The target is a bacterial DUF5615 domain-containing protein, or possibly one domain of it. The site spans a helical surface and a neighbouring strand with its loops, where hydrophobic side chains lie among charged ones. The binder is a nanobody.

Target sequence: MKILLDTCINARVRTDLQTAGYDVVWSGDWPKDPGDEEILATAYRESRILVTLDKDFGELAILRGNPHCGILRLVNLSTKEQSIVCLRVLQLYGDELFSGAIVTAELDRVRIRPPENRA

Starting nanobody: EVQLVESGGRLVRTGGSLRLSCAASGLTLRDYFVSWFRQAPGKEREVVADIPPRSGATWHADFVKGRFTISRDNAKNTVYLQMNSLKPEDTAVYYCARGERGELELIFHWGQGTQVTVSS

In silico complex, binder last:
């Protein structure tokens, strides 16, 4: 399963996901921040689930219809909690995410917006 | 009816060891994501360790690294938290919780908690 981590995600999350066997790219390694639209486009182009703290990616997907391979938004989490919530959601909802679901996750609350039903 | 019951919390001295148990009735814990949380007085609840369903990799918070170990005994339908090298800052109520997958949300079910007190 392929993942793109947004720059605001803690670098430890990359390490923990790699240890769990995920193929991970972290935009924090990039020389410049290309902005949200390009990050989302890259995730789609490379078939990666996007993990972010930022509500703007959901708005790009939902309101503007930008294509994606799933968005996981982490909410109200400390840097030390990001890894476990990310791992938990990917293990439980990875297939839904890859099919285009948008998931919002807190430490003890996870909500799933199912993929859009498009022909 | 489904219940999670934590046990094993007690008063221990700094440097001591303790094992907490989370037993379930009415379901098979192997099929669920199980987490240990703790909450000290006046502090927010924090995650200590997670064990995924079946045979996935466990996770432990950095503040317990090398000291605590989560495990599962499927024959006893019980999840454990082995706590070594205990410190006064580990004093808290410890809760186990399981995650149940719903269609539009992950549903958390909590035990009542067990008190761990670490004296200097």
């Amino acid at each position: 399963m392929k993942i793109l981590l947004d720059t605001c995600i803690n670098a430890r999350v990359r390490t923990d996901l790699q240890t769990a066997g995920y193929d991970v790219v972290w935009s924090g390694d990039w020389p410049k921040d290309p902005g949200d639209e390009e990050i989302l486009a890259t995730a789609y182009r490379e078939s990666r689930i996007l993990v972010t703290l930022d509500k703007d990616f959901g708005e790009l997907a939902i309101l503007r219809g930008n294509p994606h391979c799933g968005i996981l938004r982490l909410v109200n989490l400390s840097t030390k909690e990001q890894s476990i919530v990310c791992l938990r959601v990917l293990q439980l909802y990875g297939d839904e995410l890859f099919s285009g679901a948008i998931v919002t996750a807190e430490l003890d609350r996870v909500r799933i917006r199912p993929p859009e039903n498009r022909a | 009816e489904v219940q999670l019951v934590e046990s094993g919390g007690r008063l221990v001295r700094t440097g001591g060891s303790l094992r907490l148990s989370c037993a379930a009735s009415g379901l098979t814990l192997r099929d669920y994501f199980v987490s240990w949380f703790r909450q000290a007085p006046g502090k927010e609840r924090e995650v200590v360790a997670d064990i995924p369903p079946r045979s996935g990799a466990t996770w432990h918070a950095d503040f317990v690294k090398g000291r605590f170990t989560i495990s599962r005994d499927n024959a006893k339908n019980t999840v454990y938290l082995q706590m070594n090298s205990l410190k006064p800052e580990d004093t808290a109520v410890y809760y186990c919780a399981r995650g149940e997958r719903g269609e539009l949300e992950l549903i958390f079910h909590w035990g009542q908690g067990t008190q761990v007190t670490v004296s200097s």

All structures and outcomes here are computed predictions, and none has been tested experimentally. Numbering is sequential along each chain and follows no antibody scheme.

At the start, CDR1 and CDR2 face the target helix carrying I84, L87, R88 and Q91. CDR3 reaches target L92, Y93 and E96 and runs alongside the strand from V110 to I112, while the framework meets target R12, K80 and L107. Each step is made on the best design so far, the baseline, and compared with it.

## Step 1: Position 108

F to E at position 108, in CDR3, makes the nanobody far less likely to bind, by the model. The phenylalanine rests against target R88 and D108, whereas the variant cannot be placed with confidence. Glutamate might pair with the arginine, but losing the ring and bringing a negative charge near target D108 probably matter more.

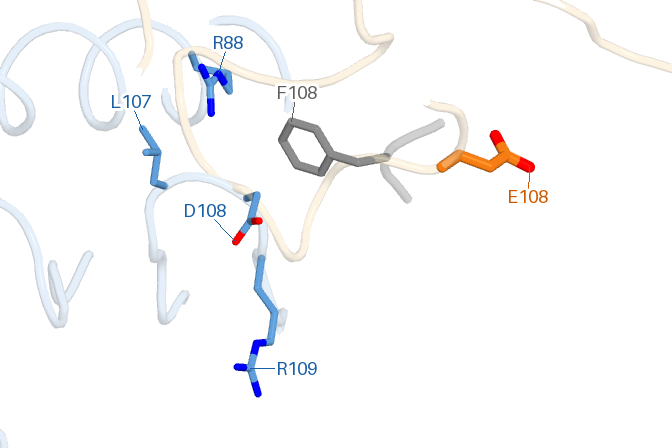
F to E at position 108, overlaid on the baseline pose, with the old side chain gray, the new one orange and target R88, L107, D108 and R109 blue. In every panel, a dashed line is a polar contact in that particular model; some don't hold up in repeat predictions, and the text doesn't count them.

## Step 2: Position 108

F to W at position 108 scores below the baseline. Again there is no reliable pose. Tryptophan keeps the aromatic character, so its bulk may be what fits poorly beside target R88 and D108. The binder keeps F108.

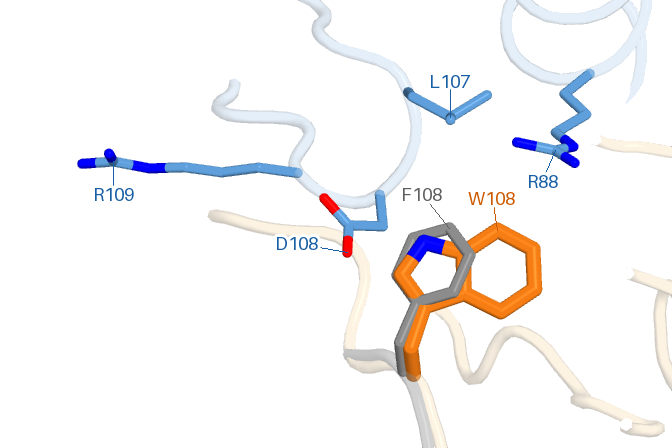
F to W at position 108, beside target R88, L107, D108 and R109.

## Step 3: Position 59

W to M at position 59, in CDR2, is expected to enhance affinity and enters the baseline. Both side chains lie on target I84 and L87, but flexible methionine may follow that aliphatic surface better than a rigid ring. Elsewhere, binder L106 gains contact with target Y93 as G102 loses its backbone hydrogen bond to it. Binder D62 settles against target R12, near the like-charged D16.

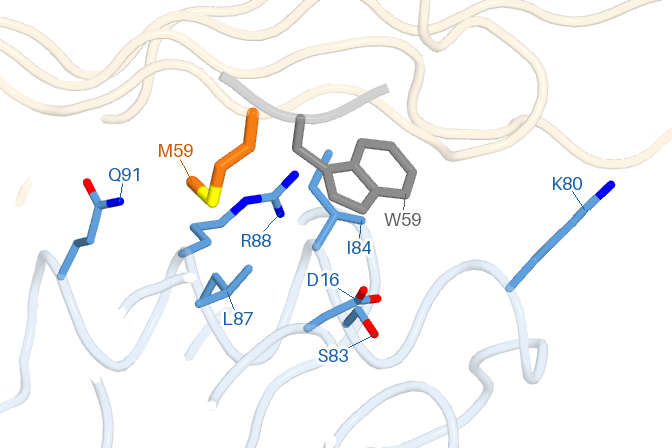
W to M at position 59, among target residues including D16, I84 and L87.

## Step 4: Position 106

With L to H at position 106, in CDR3, predicted affinity decreases sharply. The leucine nestles among target L92, Y93 and V110, and its backbone pairs with that of V110. The variant has no dependable pose, plausibly because a polar ring suits this hydrophobic patch poorly.

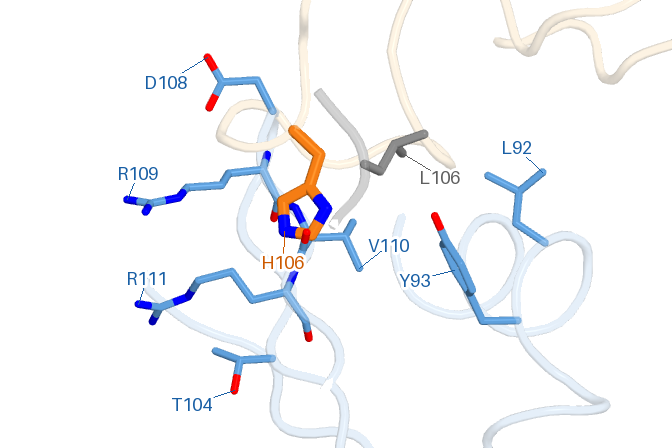
L to H at position 106, overlaid on the baseline pose near target L92, Y93 and V110.

## Step 5: Positions 50 and 106

D to E at position 50, in CDR2, together with L to I at position 106, scores below the baseline. E50 keeps the aspartate's contact with target I84 and its salt bridge to R88. I106 still covers the hydrophobic patch and also touches R88, but the backbone bond to target V110 is gone. That loss may outweigh the contacts gained elsewhere, though the effects of the two substitutions cannot be separated.

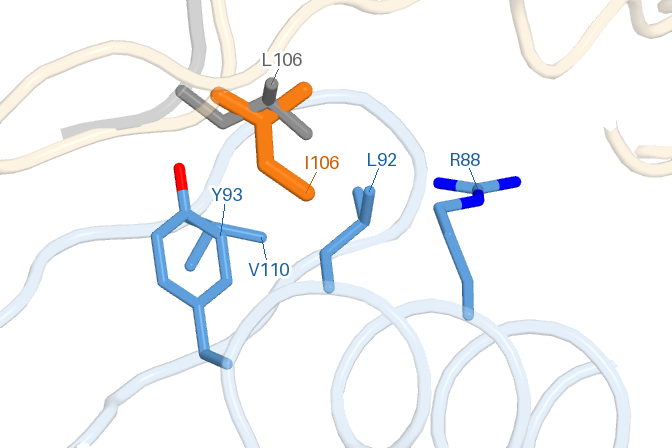
L to I at position 106, with target R88, L92, Y93 and V110.

## Step 6: Position 104

L to Y at position 104, in CDR3, leaves predicted affinity about the same, so leucine stays. Either residue leans on target P114 and forms a backbone hydrogen bond with I112. The main chain may matter more here than the choice between these side chains.

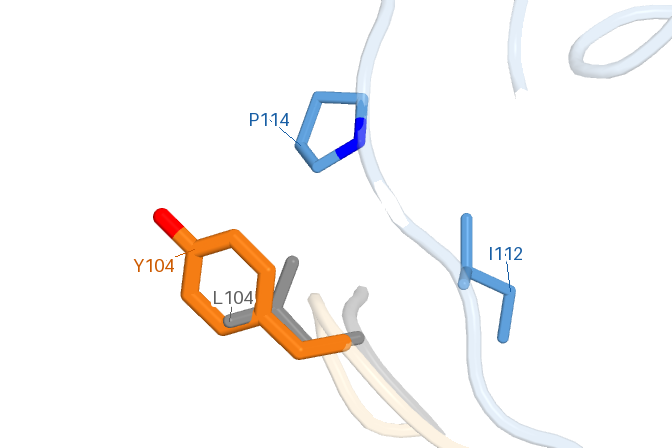
L to Y at position 104, beside target I112 and P114.

## Step 7: Positions 50 and 106

D to V at position 50 with L to Q at position 106 is expected to reduce affinity greatly. The model finds no convincing placement. Valine cannot form the salt bridge to target R88, and glutamine brings a polar amide to target L92, Y93 and V110. Either or both could be responsible.

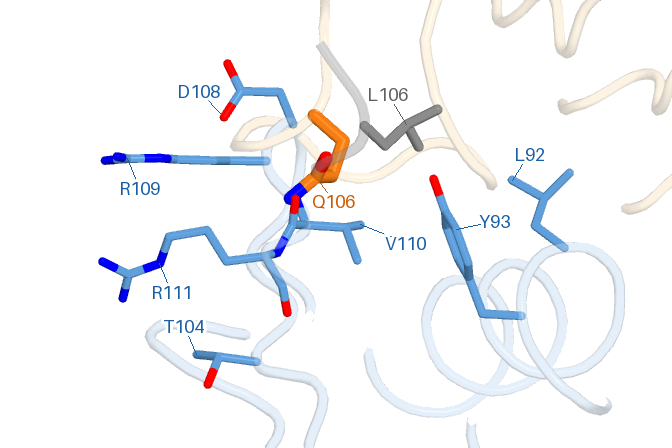
L to Q at position 106, overlaid on the baseline pose near target L92, Y93 and V110.

## Step 8: Positions 102 and 104

G to D at position 102 plus L to Y at position 104 scores about level with the baseline and is not carried forward. G102 only grazes target Y93 at this stage, and the aspartate finds no lasting partner. Y104 again preserves the leucine's contacts. Binder E105 gains a salt bridge to target R109 while L106 loses target L92, changes that may offset each other.

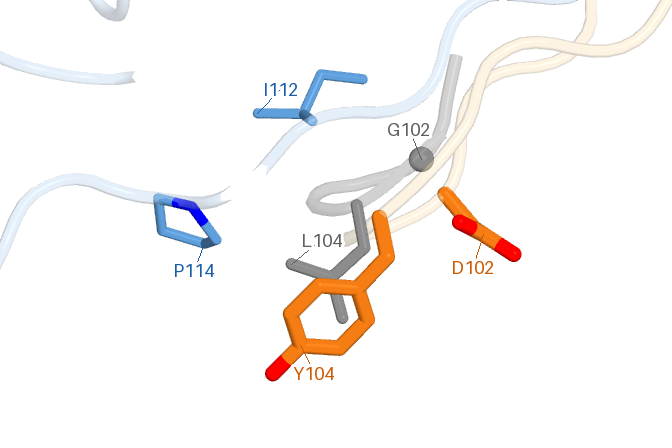
G to D at position 102 and L to Y at position 104, with target I112 and P114.

## Step 9: Position 52

P to D at position 52, in CDR2, makes binding less likely, by the model. The proline only brushes target Q91, and the variant's pose is uncertain, so contacts do not explain the result. Another carboxylate close to binder D50 may be unfavorable.

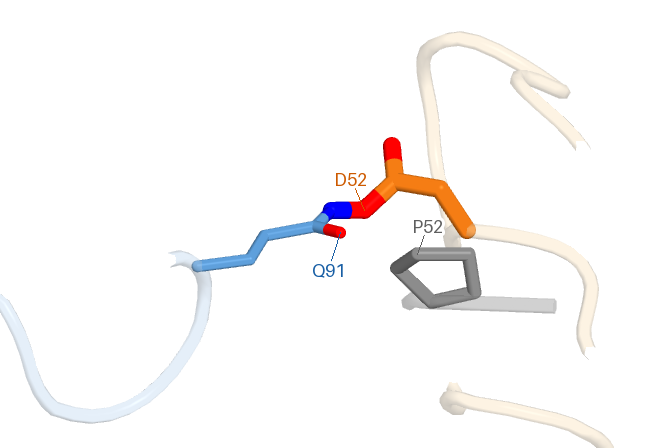
P to D at position 52, near target Q91.

## Step 10: Positions 99 and 101

With G to I at position 99 and R to K at position 101, both in CDR3, predicted affinity increases greatly, and the pair joins the baseline. Where glycine had no stable contact, I99 lies against target R88, which binder F108 now leaves. K101 retains the arginine's salt bridge to target E96, its contact with Y93 and its hydrogen bond to the L92 backbone, and adds packing against L92. Filling space beside R88 is an appealing explanation, but neither substitution is tested alone.

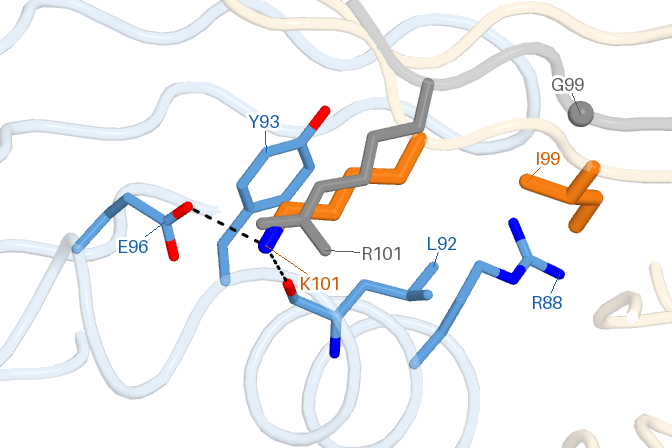
G to I at position 99 and R to K at position 101, with target R88, L92, Y93 and E96.

## Step 11: Position 59

M to W at position 59, a return to the starting residue, scores below the baseline. Methionine touches target I84 and L87, while tryptophan now reaches only I84. Binder V47 also loses target I84, and P52 loses Q91, suggesting that the ring disturbs the surrounding fit. M59 stays.

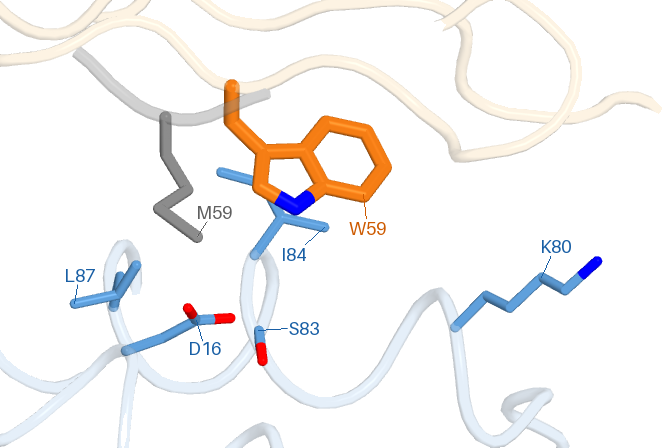
M to W at position 59, among target residues including I84 and L87.

## Step 12: Position 108

F to L at position 108 leaves predicted affinity essentially unchanged, and phenylalanine is retained. Both rest on target D108. Nearby contacts shuffle: binder L104, for example, trades its backbone bond to target I112 for packing against it. At least with I99 present, position 108 does not seem to need a ring.

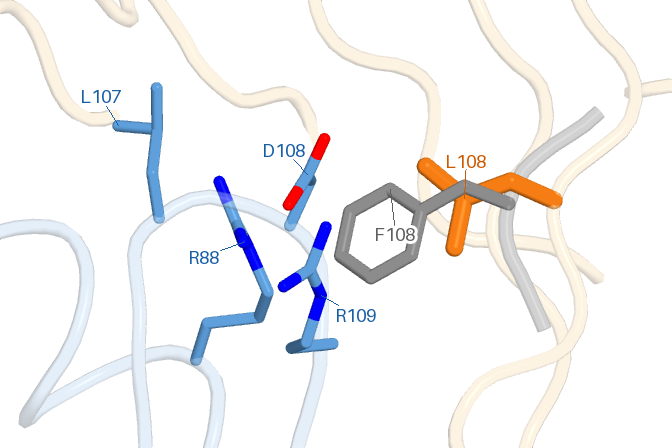
F to L at position 108, beside target R88, L107, D108 and R109.

## Step 13: Position 52

P to S at position 52 makes the nanobody more likely to bind, by the model, and gives the new baseline. Proline sits against target Q91 whereas serine hardly reaches it, so direct contacts do not account for the gain. A small, less constrained residue may let CDR2 settle more comfortably.

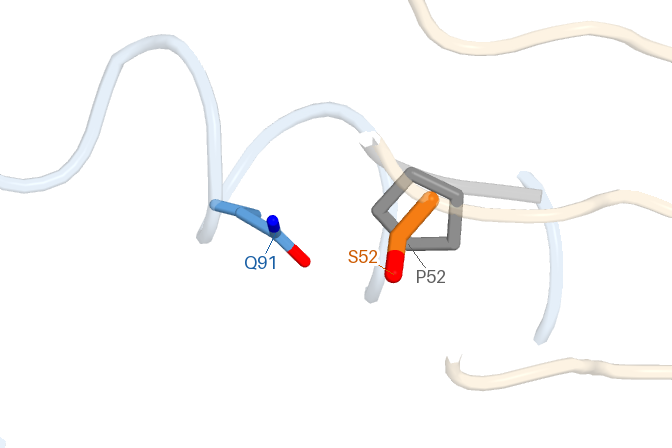
P to S at position 52, near target Q91.

## Step 14: Position 33

F to V at position 33, in CDR1, scores on a par with the baseline, which keeps F33. The ring spans target R88, Q91 and L92, while valine reaches only L92. Binder S52 gains a hydrogen bond to Q91, and S35 loses its bond to R88. A smaller hydrophobic residue appears sufficient.

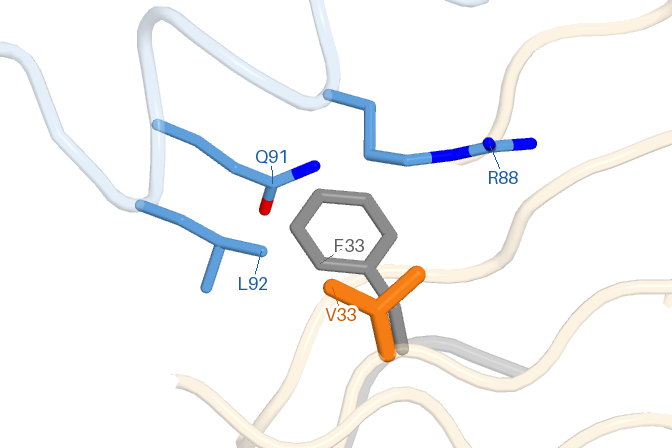
F to V at position 33, with target R88, Q91 and L92.

## Step 15: Positions 102 and 104

G to V at position 102 combined with L to M at position 104 scores far below the baseline. Methionine touches target E96, I112 and P114, but backbone hydrogen bonds disappear along CDR3: from position 102 to target Y93, from 104 to I112 and from 106 to V110. Valine makes no lasting contact in return. A branched residue in place of glycine may distort the loop, although methionine could also contribute.

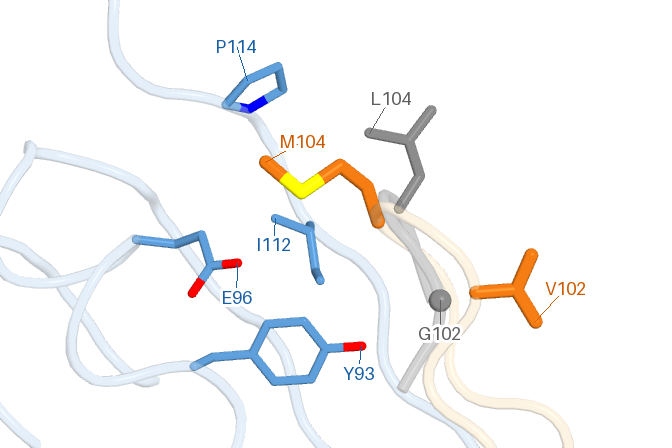
G to V at position 102 and L to M at position 104, with target Y93, E96, I112 and P114.

## Step 16: Position 50

D to N at position 50 is expected to reduce affinity. Asparagine still touches target I84 but loses the salt bridge to R88, and a new hydrogen bond from binder S52 to target Q91 apparently does not compensate. Because the two side chains are so similar in shape, this points to the value of the charge.

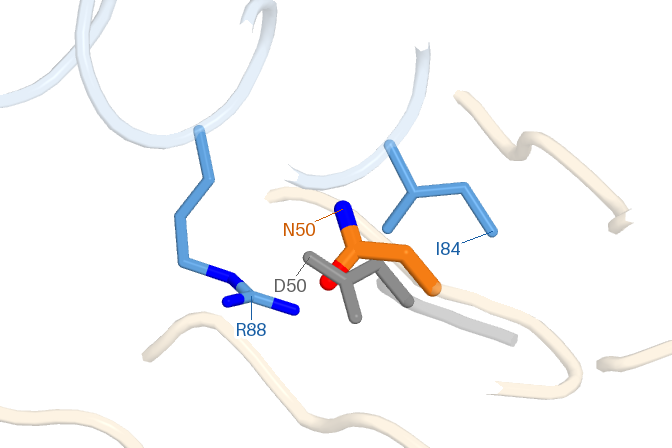
D to N at position 50, beside target I84 and R88.

## Step 17: Position 33

With F to E at position 33, predicted affinity decreases steeply. The ring's contacts with target R88, Q91 and L92 give way to an uncertain pose. Since valine is tolerated, the likely problem is a charge against L92, even with R88 nearby.

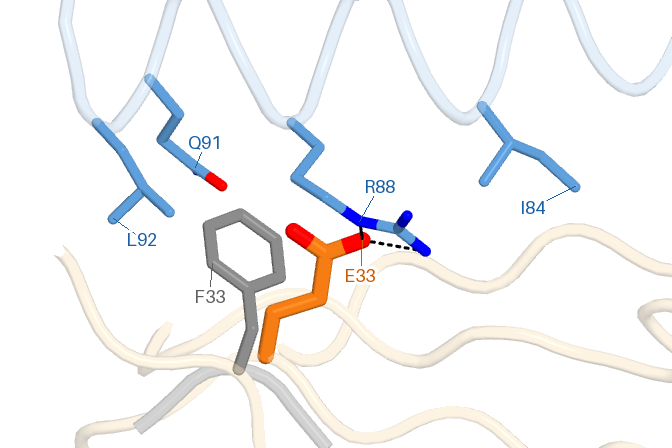
F to E at position 33, with target I84, R88, Q91 and L92.

## Step 18: Position 101

K to W at position 101 leaves the nanobody much less likely to bind, by the model. No trustworthy pose emerges. Lysine lays its aliphatic stem along target L92 and Y93 and offers its charged tip to E96. Tryptophan lacks that charge and may be too broad for the space.

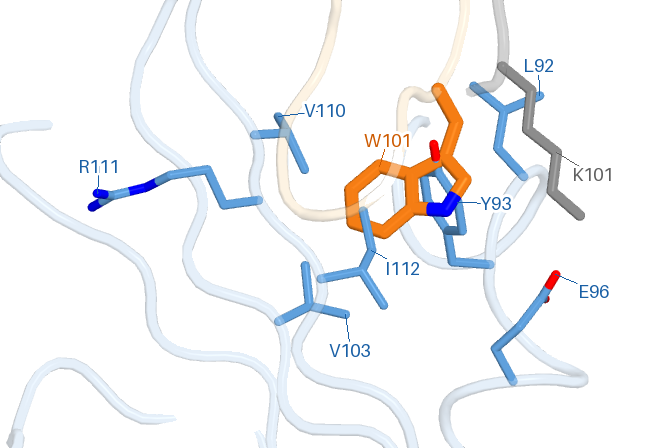
K to W at position 101, overlaid on the baseline pose near target L92, Y93 and E96.

## The resulting design

The best design is the baseline from step 13, which scores far above the start. It carries P to S at position 52, W to M at position 59, G to I at position 99 and R to K at position 101.

Final nanobody: EVQLVESGGRLVRTGGSLRLSCAASGLTLRDYFVSWFRQAPGKEREVVADISPRSGATMHADFVKGRFTISRDNAKNTVYLQMNSLKPEDTAVYYCARIEKGELELIFHWGQGTQVTVSS

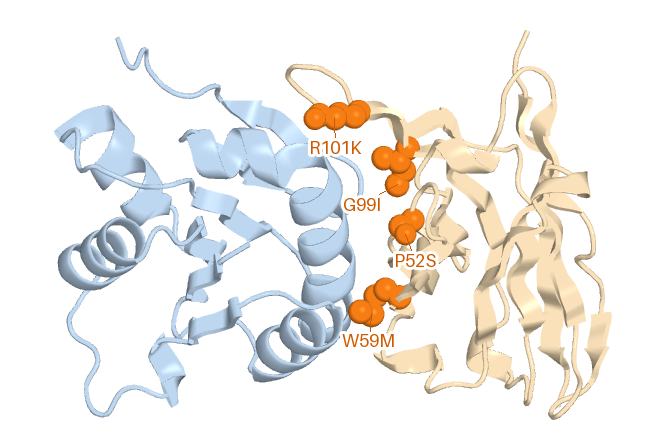
The final complex, with the target pale blue, the binder pale orange and side chains that differ from the start as orange spheres.

## What this target wants

On the helical surface, the predictions favor surrounding target R88 with an aspartate at binder position 50 and hydrophobic side chains nearby. Phenylalanine or valine serves at 33, and phenylalanine or leucine at 108, against target D108. Methionine is preferred to tryptophan at 59, over target I84 and L87, and serine to proline or aspartate at 52.

In CDR3, they favor isoleucine at 99 together with lysine at 101, which reach target R88 and E96 respectively, and leucine at 106 among target L92, Y93 and V110. Position 104 accepts leucine or tyrosine, and glycine at 102 fits a loop whose backbone pairs with the target strand.

By the model, the things to avoid are glutamate at 33 or 108, tryptophan at 101 or 108, polar residues at 106, loss of the charge at 50, and changes that break the backbone pairing with target V110, even when they add side-chain contacts.